Student: The target is nicotinamide-nucleotide adenylyltransferase from the TACK group: MDSDLSIGNIRRAVLIGRFQPFHLGHLSAVKEILSEFDEAIIVIGSSQFSHTFDNPFTAGERIEMIRLALAEDGQDLSRIITVTIPDIGEHPLWVARLKSMCPRFDVAYSNNPFVRLLLEEQNVKTREAQLYAREELNATKIRTLMAEGGDWRRYVPKSVGDYIEIIGGVDRVRIARGSATSVLLR

The starting design is a 64-residue minibinder: SLNDYSREDKLLVIAAYFELQYLQIKLIEGGKVSPAAREALRVRLKMTDAQIDRVAEIMWKFRR

Structure prediction before any mutation:
Amino acid sequence: MDSDLSIGNIRRAVLIGRFQPFHLGHLSAVKEILSEFDEAIIVIGSSQFSHTFDNPFTAGERIEMIRLALAEDGQDLSRIITVTIPDIGEHPLWVARLKSMCPRFDVAYSNNPFVRLLLEEQNVKTREAQLYAREELNATKIRTLMAEGGDWRRYVPKSVGDYIEIIGGVDRVRIARGSATSVLLR
Amino acid sequence: SLNDYSREDKLLVIAAYFELQYLQIKLIEGGKVSPAAREALRVRLKMTDAQIDRVAEIMWKFRR
Repeated sequence: MDSDLSIGNIRRAVLIGRFQPFHLGHLSAVKEILSEFDEAIIVIGSSQFSHTFDNPFTAGERIEMIRLALAEDGQDLSRIITVTIPDIGEHPLWVARLKSMCPRFDVAYSNNPFVRLLLEEQNVKTREAQLYAREELNATKIRTLMAEGGDWRRYVPKSVGDYIEIIGGVDRVRIARGSATSVLLR
Repeated sequence: SLNDYSREDKLLVIAAYFELQYLQIKLIEGGKVSPAAREALRVRLKMTDAQIDRVAEIMWKFRR
């Protein structure tokens, strides 16, 4: 029993993503983190956006997907911390915001090379999740399949798929894609 | 691979990538830098067209 863990002994990794939606690649990354670290901090980026094709789901809905998927997989949710961070127009401040909003962490995981570049420029150690790098698992493909009536459910945990259907998410994505794309100025 | 680029290129790429993400502007439309992206990078970040083309090349190479 590891009952003597103290502050400073807890090993944490951050997983950074938009989770639009949370998919099987994301689940694999969280499981990889939990196999090495005591806790995972799930940082939900672009938390201010919803109801667009690129960002259809609210931050709260994304948190729900994460919790449903991890519970379905049998994970101990007490090992999971969720943090939401909005986009910031001054990107150097984003890393400071990350550090301010999160408890202490040892490494940040991101499959986005530009996110890793920003983090490393500001002295945050980064990694890619080894099992997350499958080319076929990307959120844009999943959202495109939703809009087109394709087989999007095969790429997400069952509970996430069920949740998306319950909240009317497929229609939300289809409608958002069908609308004229416009520049969002805030 | 991105680490192989100059520090100047990397800083420009970081700035451009996160500005366009913040504004929700697509970099490439129809095989070339979108007019909206070029205008945003030019006006907001004061980038020259040469810098925009350079950054777009790098961002396209490493896109997800």

Where do they meet?

Tutor: Every structure and binding effect here is a computed estimate, with nothing measured. The binder's first helix lies against a largely nonpolar target patch formed by His91, Phe114, Val115, Leu117 and Leu118. Around it are the target's Asp87–Gly89 loop, Ser46, Phe49, Asn112, Pro113, Glu120 and Glu121.

Student: Is putting methionine in place of both the binder's Arg7 and Phe18 a neutral change?

Tutor: No, it's predicted to be detrimental. Arg7's salt bridge to the target's Glu121 disappears. Met18 keeps the target's His91 and Leu118 and reaches Trp94, but leaves Phe114 and Val115. Either mutation could be responsible, and the starting design remains the current lead.

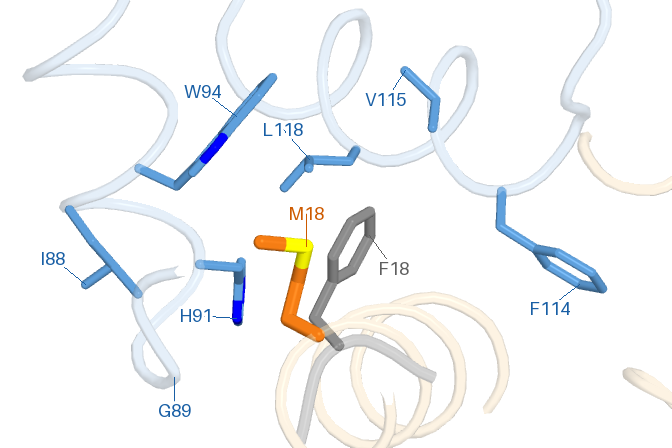
Methionine in place of Phe18 near the target's His91, Trp94 and Phe114, with the old side chain gray, the new one orange and target residues blue. The close-ups each come from a single predicted structure, whose polar contacts are dashed; the discussion ignores those that don't recur across predictions.

Student: Does glycine in place of the binder's Leu2 enhance affinity?

Tutor: No, predicted affinity is greatly diminished, and the model cannot place this candidate reliably. Leu2 rests against the target's Pro113 and Phe114. Glycine removes that nonpolar cover and probably loosens the loop.

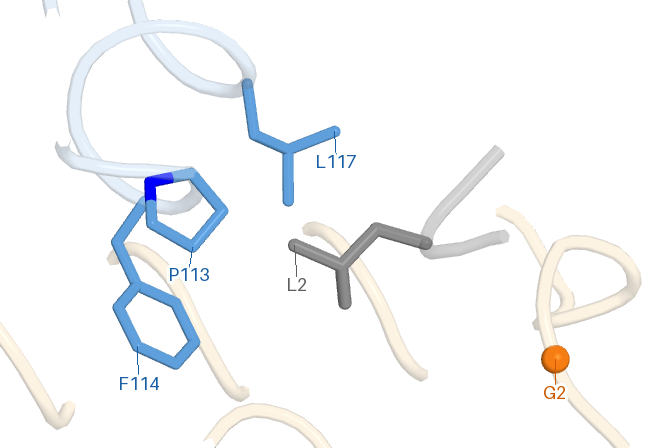
Glycine in place of Leu2, overlaid on the earlier pose beside the target's Pro113, Phe114 and Leu117.

Student: With arginine in place of the binder's Gln21 and aspartate in place of Arg64, does binding drop?

Tutor: No, predicted binding climbs, making this the current lead. Gln21 only grazed the target, whereas the longer, positive Arg21 hydrogen-bonds to the target's Ser46 and forms a salt bridge with Asp87. At the binder's tail, faint contacts give way to a backbone hydrogen bond with the target's Arg134. Both mutations may contribute.

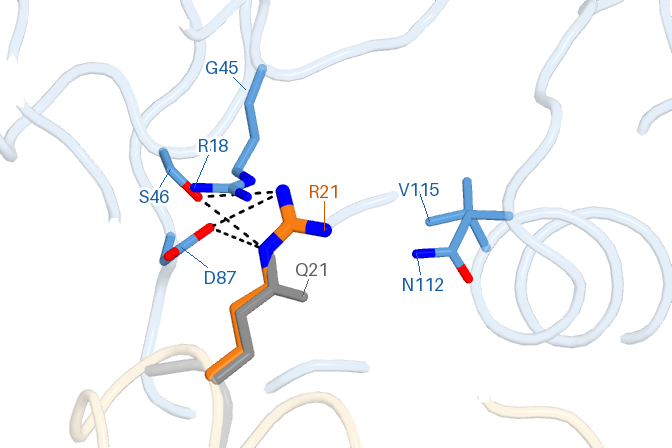
Arginine in place of Gln21 near the target's Ser46 and Asp87.

Student: How does lysine in place of the binder's Met59 alter recognition of the target?

Tutor: Predicted recognition worsens sharply. Both side chains lie against the target's Phe114, so lost contact doesn't explain it. Lysine may be costly because it brings a charge into nonpolar surroundings.

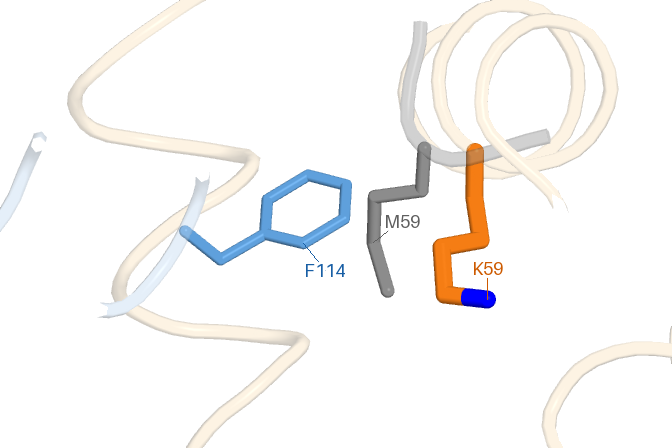
Lysine in place of Met59 beside the target's Phe114.

Student: Does lysine in place of the binder's Glu19 strengthen its hold?

Tutor: Yes, it's predicted to strengthen binding, and Lys19 joins the current lead. Glutamate merely brushed the target's Gly89, while lysine donates a hydrogen bond to that residue's backbone. A positive charge probably also suits a loop containing Asp87 and Glu90.

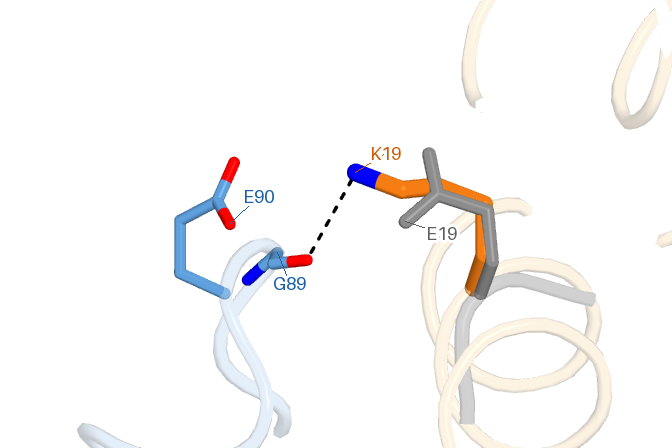
Lysine in place of Glu19 near the target's Gly89 and Glu90.

Student: Is it neutral to put histidine in place of the binder's Asn3, arginine in place of Lys10 and glutamine in place of Leu12?

Tutor: No, it's computed to be beneficial, and all three carry forward. Asn3 made little contact, but His3 hydrogen-bonds to the target's Glu120. Arg10 keeps lysine's contact with the target's Leu117 and adds a salt bridge to Glu121. Position 12 stays off the interface. Pairing with those glutamates plausibly helps, though no mutation is isolated.

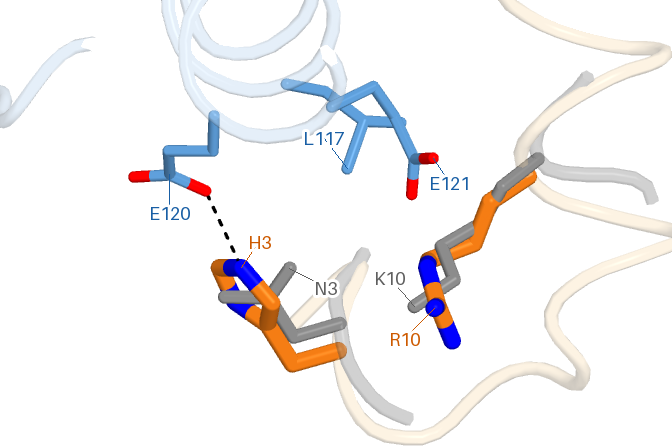
Arginine in place of Lys10 and histidine in place of Asn3, near the target's Leu117, Glu120 and Glu121.

Student: Do lysine in place of the binder's His3 and isoleucine in place of Phe18 enhance affinity over the current lead?

Tutor: No, modelled affinity falls a long way. Lys3 turns the hydrogen bond with the target's Glu120 into a salt bridge. But Ile18 leaves the target's Phe114, Val115 and Leu118, touching Glu90, His91 and Trp94 instead. Losing the ring is the likelier cause, even with the binder's Tyr17 picking up Val115 and Leu118.

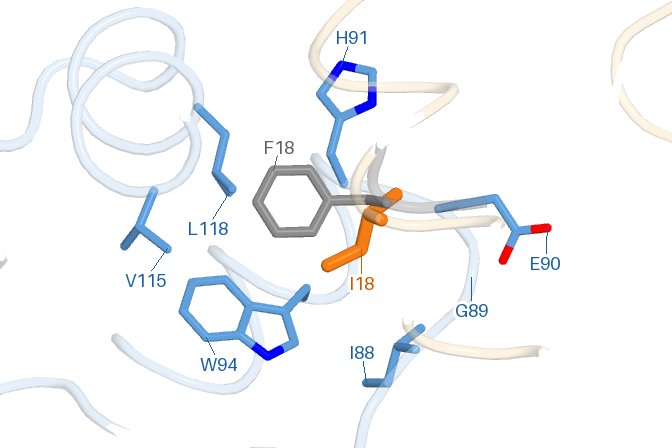
Isoleucine in place of Phe18 among the target's His91, Trp94, Val115 and Leu118.

Student: Judge methionine in place of the binder's Gln24: does binding drop?

Tutor: Yes, it drops in the prediction. Both residues lie against the target's Phe49, so the contacts offer no clear explanation.

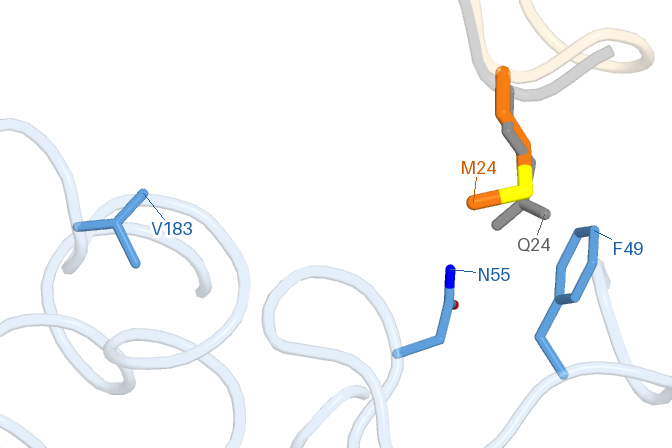
Methionine in place of Gln24 near the target's Phe49, Asn55 and Val183.

Student: What does valine in place of the binder's Arg44 do to recognition?

Tutor: Predicted recognition is essentially unchanged. Neither residue, in the binder's second helix, makes lasting contact with the target. The current lead keeps arginine.

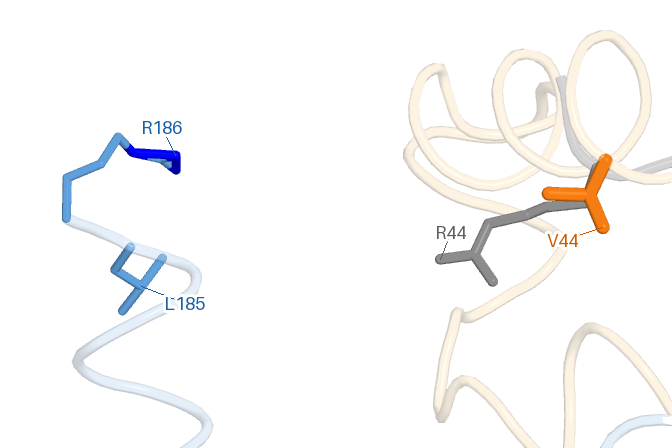
Valine in place of Arg44, with the target's Leu185 and Arg186.

Student: Do arginine in place of the binder's Phe18 and lysine in place of Ile25 strengthen its grip?

Tutor: No, predicted binding gets weaker. The binder's Arg18 gains a salt bridge to the target's Asp87 and a hydrogen bond to Ile88's backbone, but leaves Phe114 and Val115. Meanwhile, the binder's Arg21 loses its own bridge to Asp87, suggesting competition, and Lys19 switches from the target's Gly89 to Glu90. Position 25 has no stable contact either way.

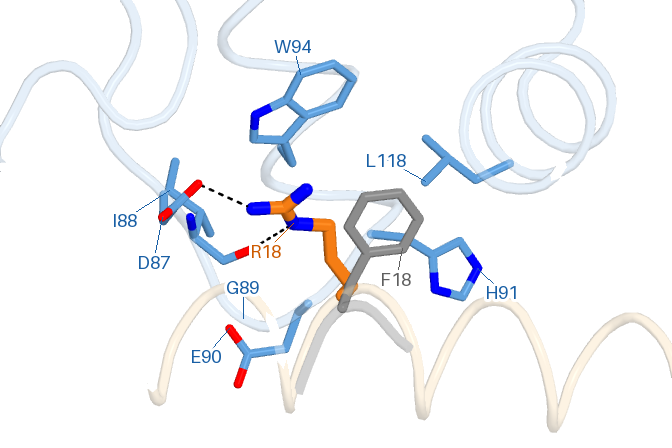
Arginine in place of Phe18 near the target's Asp87, Ile88 and His91.

Student: Is tyrosine in place of the binder's Ala36 neutral for binding?

Tutor: Yes, about neutral by prediction. Alanine has no regular target contact, and the ring only skims the target's Leu184, apparently too lightly to matter. Ala36 stays.

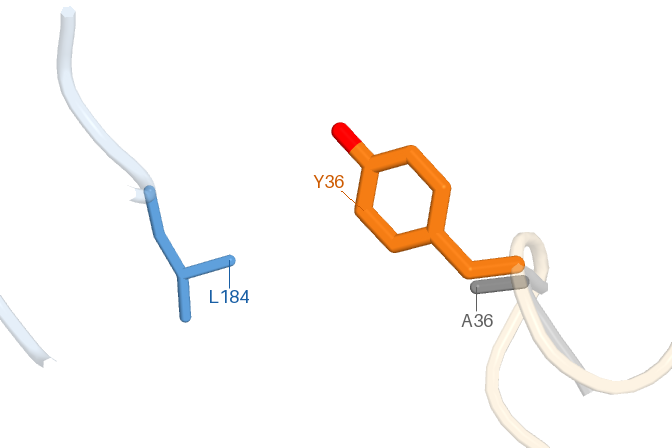
Tyrosine in place of Ala36 near the target's Leu184.

Student: Is affinity enhanced by tyrosine in place of both the binder's Ala15 and Asp64, with methionine in place of Gln24?

Tutor: No, expected affinity is much diminished. Tyr15 loses alanine's light touch on the target's His91. Tyr64 settles against the target's Asn112 and Pro113, where Asp64 by now only grazed Arg134 and Asn138. Met24 still meets the target's Phe49 but was unfavorable alone, so it may explain part of the loss.

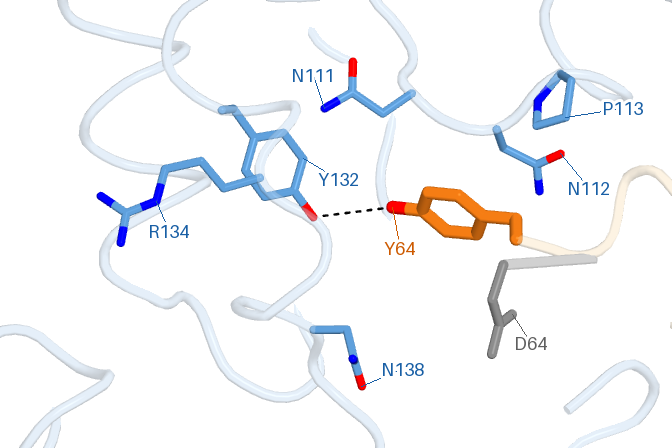
Tyrosine in place of Asp64 near the target's Asn112, Pro113 and Arg134.

Student: With leucine in place of the binder's Ile14 and alanine in place of Gln24, does binding drop?

Tutor: No, it's predicted to climb, and this candidate becomes the current lead. Leu14 keeps the target's Leu117 and Leu118 while giving up His91 and Glu121, and Ala24 still touches Phe49. The binder's Arg21 now also rests against the target's Asp87, while Leu11 eases off Glu121. The fit may be better, but the contacts don't establish why, or which mutation helps.

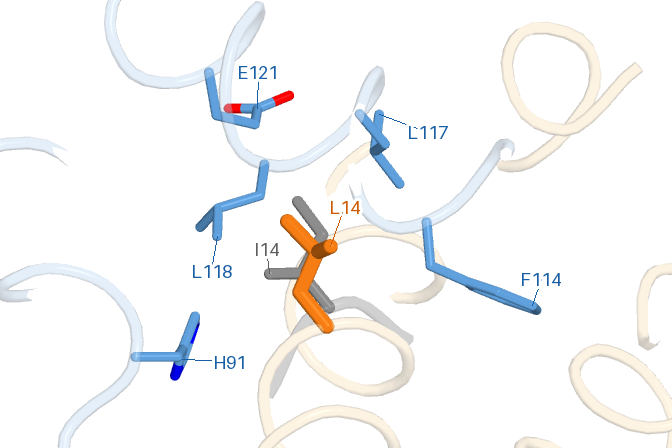
Leucine in place of Ile14 near the target's His91, Leu117 and Leu118.

Student: How does serine in place of the binder's Phe18 affect recognition?

Tutor: It becomes far worse in the model. Of the ring's target partners, small, polar serine keeps only His91, probably leaving a gap beside Phe114, Val115 and Leu118. The binder's Lys19 also trades the target's Gly89 for Glu90, and Arg21 sits close to a like charge, the target's Arg18. This lone mutation shows that the predictions depend heavily on the binder's position 18.

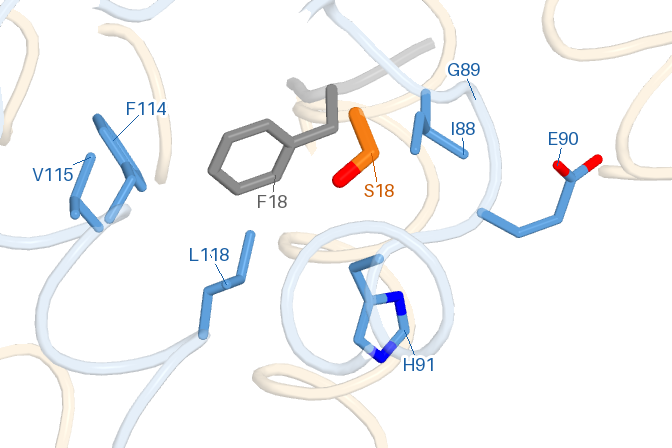
Serine in place of Phe18 among the target's His91, Phe114, Val115 and Leu118.

Student: Do arginine in place of the binder's Leu11, methionine in place of Tyr22 and proline in place of Glu29 strengthen binding?

Tutor: No, computed binding weakens. Tyr22 covers the target's Asp87, Ile88 and Gly89, and methionine misses Ile88. Arg11 loses leucine's slight contact with the target's Glu121, and position 29 remains off the interface. The binder's Arg7 salt bridge and Lys19 hydrogen bond also vanish, so the blame can't be assigned.

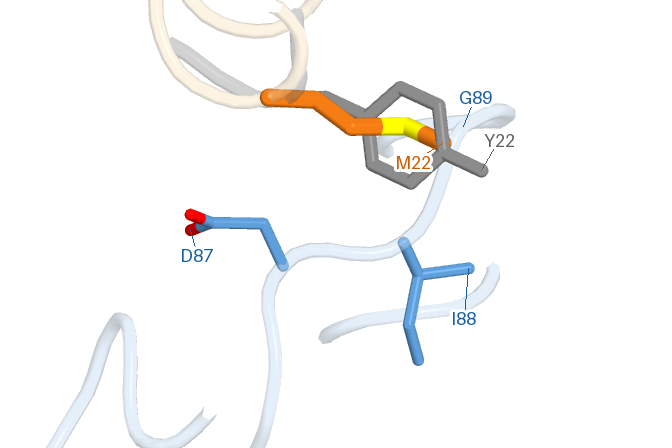
Methionine in place of Tyr22 along the target's Asp87, Ile88 and Gly89.

Student: Are phenylalanine in place of the binder's Tyr22 and leucine in place of Ala24 neutral together?

Tutor: No, they're predicted to be severely detrimental, with no dependable bound arrangement emerging. Phenylalanine removes the hydroxyl from the ring lying along the target's Asp87–Gly89 loop, and leucine adds bulk where alanine met the target's Phe49. Either could matter, but there are no trustworthy new contacts to examine.

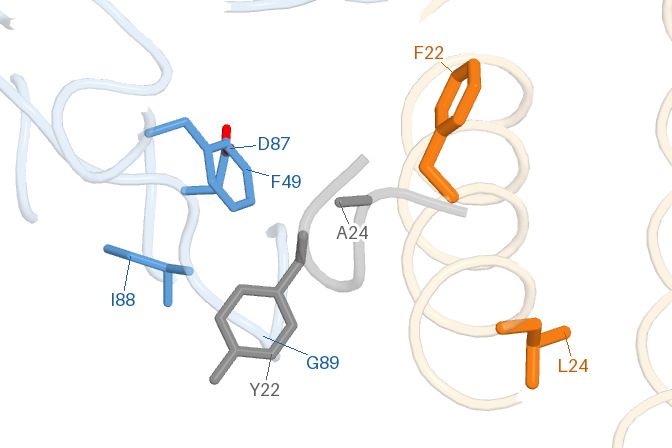
Phenylalanine in place of Tyr22 and leucine in place of Ala24, overlaid on the earlier pose near the target's Phe49 and Asp87–Gly89.

Student: Do tryptophan in place of the binder's Phe18 and threonine in place of Glu29 enhance affinity?

Tutor: No, predicted affinity is diminished. The larger ring keeps the target's His91, Val115 and Leu118 and reaches Trp94, but loses Phe114, as every replacement here has. The binder's Lys19 again swaps the target's Gly89 for Glu90. Position 29 stays clear of the target, so ring shape is the likelier explanation.

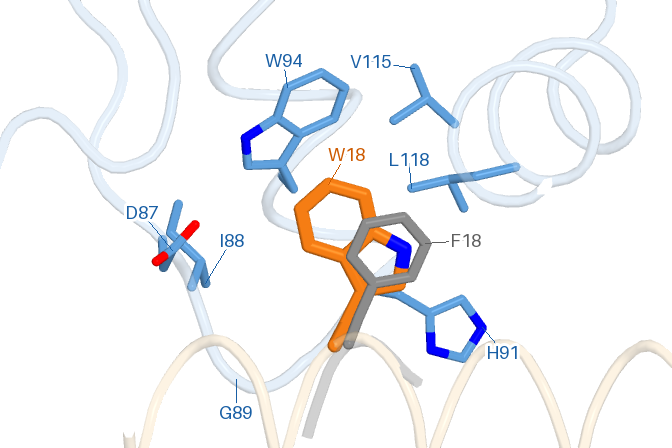
Tryptophan in place of Phe18 among the target's His91, Trp94, Val115 and Leu118.

Student: Judge valine in place of the binder's Ala15 with glutamate in place of Lys19: does binding drop?

Tutor: Yes, predicted binding drops steeply. Val15 makes fuller contact with the target's His91 than alanine did, but Glu19 loses the hydrogen bond to the target's Gly89 and returns negative charge to that acidic loop. This fits lysine's earlier benefit, though valine may share the blame.

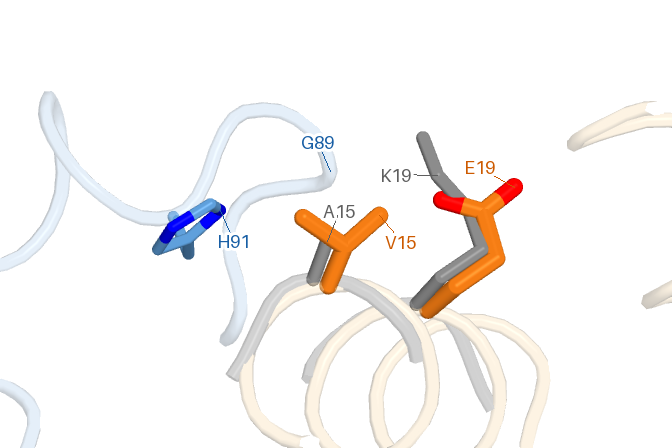
Glutamate in place of Lys19 and valine in place of Ala15, near the target's Gly89 and His91.

Student: Which design comes out best overall?

Tutor: The candidate that introduced Leu14 and Ala24, which also carries His3, Arg10, Gln12, Lys19, Arg21 and Asp64. It has a confidently modelled interface and is predicted to bind far better than the start, although Arg10's salt bridge and Asp64's hydrogen bond don't persist.

Its sequence is: SLHDYSREDRLQVLAAYFKLRYLAIKLIEGGKVSPAAREALRVRLKMTDAQIDRVAEIMWKFRD

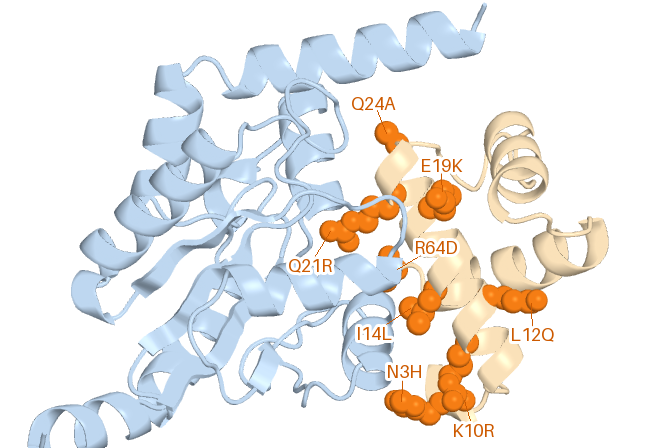
The final complex, with the target pale blue, the binder pale orange and side chains that differ from the start as orange spheres.

Student: So what does this target want from a binder?

Tutor: The predictions favor a nonpolar center. The binder's Phe18 spans the target's His91, Phe114, Val115 and Leu118, with Leu14 alongside on Leu117 and Leu118. The binder's Leu2, Val13, Tyr17, Met59 and Phe62 surround the target's Phe114, and Tyr17 also hydrogen-bonds to Asn112.

At the edges, they favor hydrogen-bond donors and positive charges: the binder's Lys19 for the target's Gly89, Arg21 for Ser46 and Asp87, His3 for Glu120, and Arg7 for Glu121. The best design also keeps Tyr22 along the target's acidic loop and small alanines at positions 15 and 24, though those choices were never isolated.

They argue against replacing the binder's Phe18, stripping the side chain from position 2, or putting lysine at 59, glutamate at 19 or methionine at 24. The mutations at peripheral positions 36 and 44 make little predicted difference.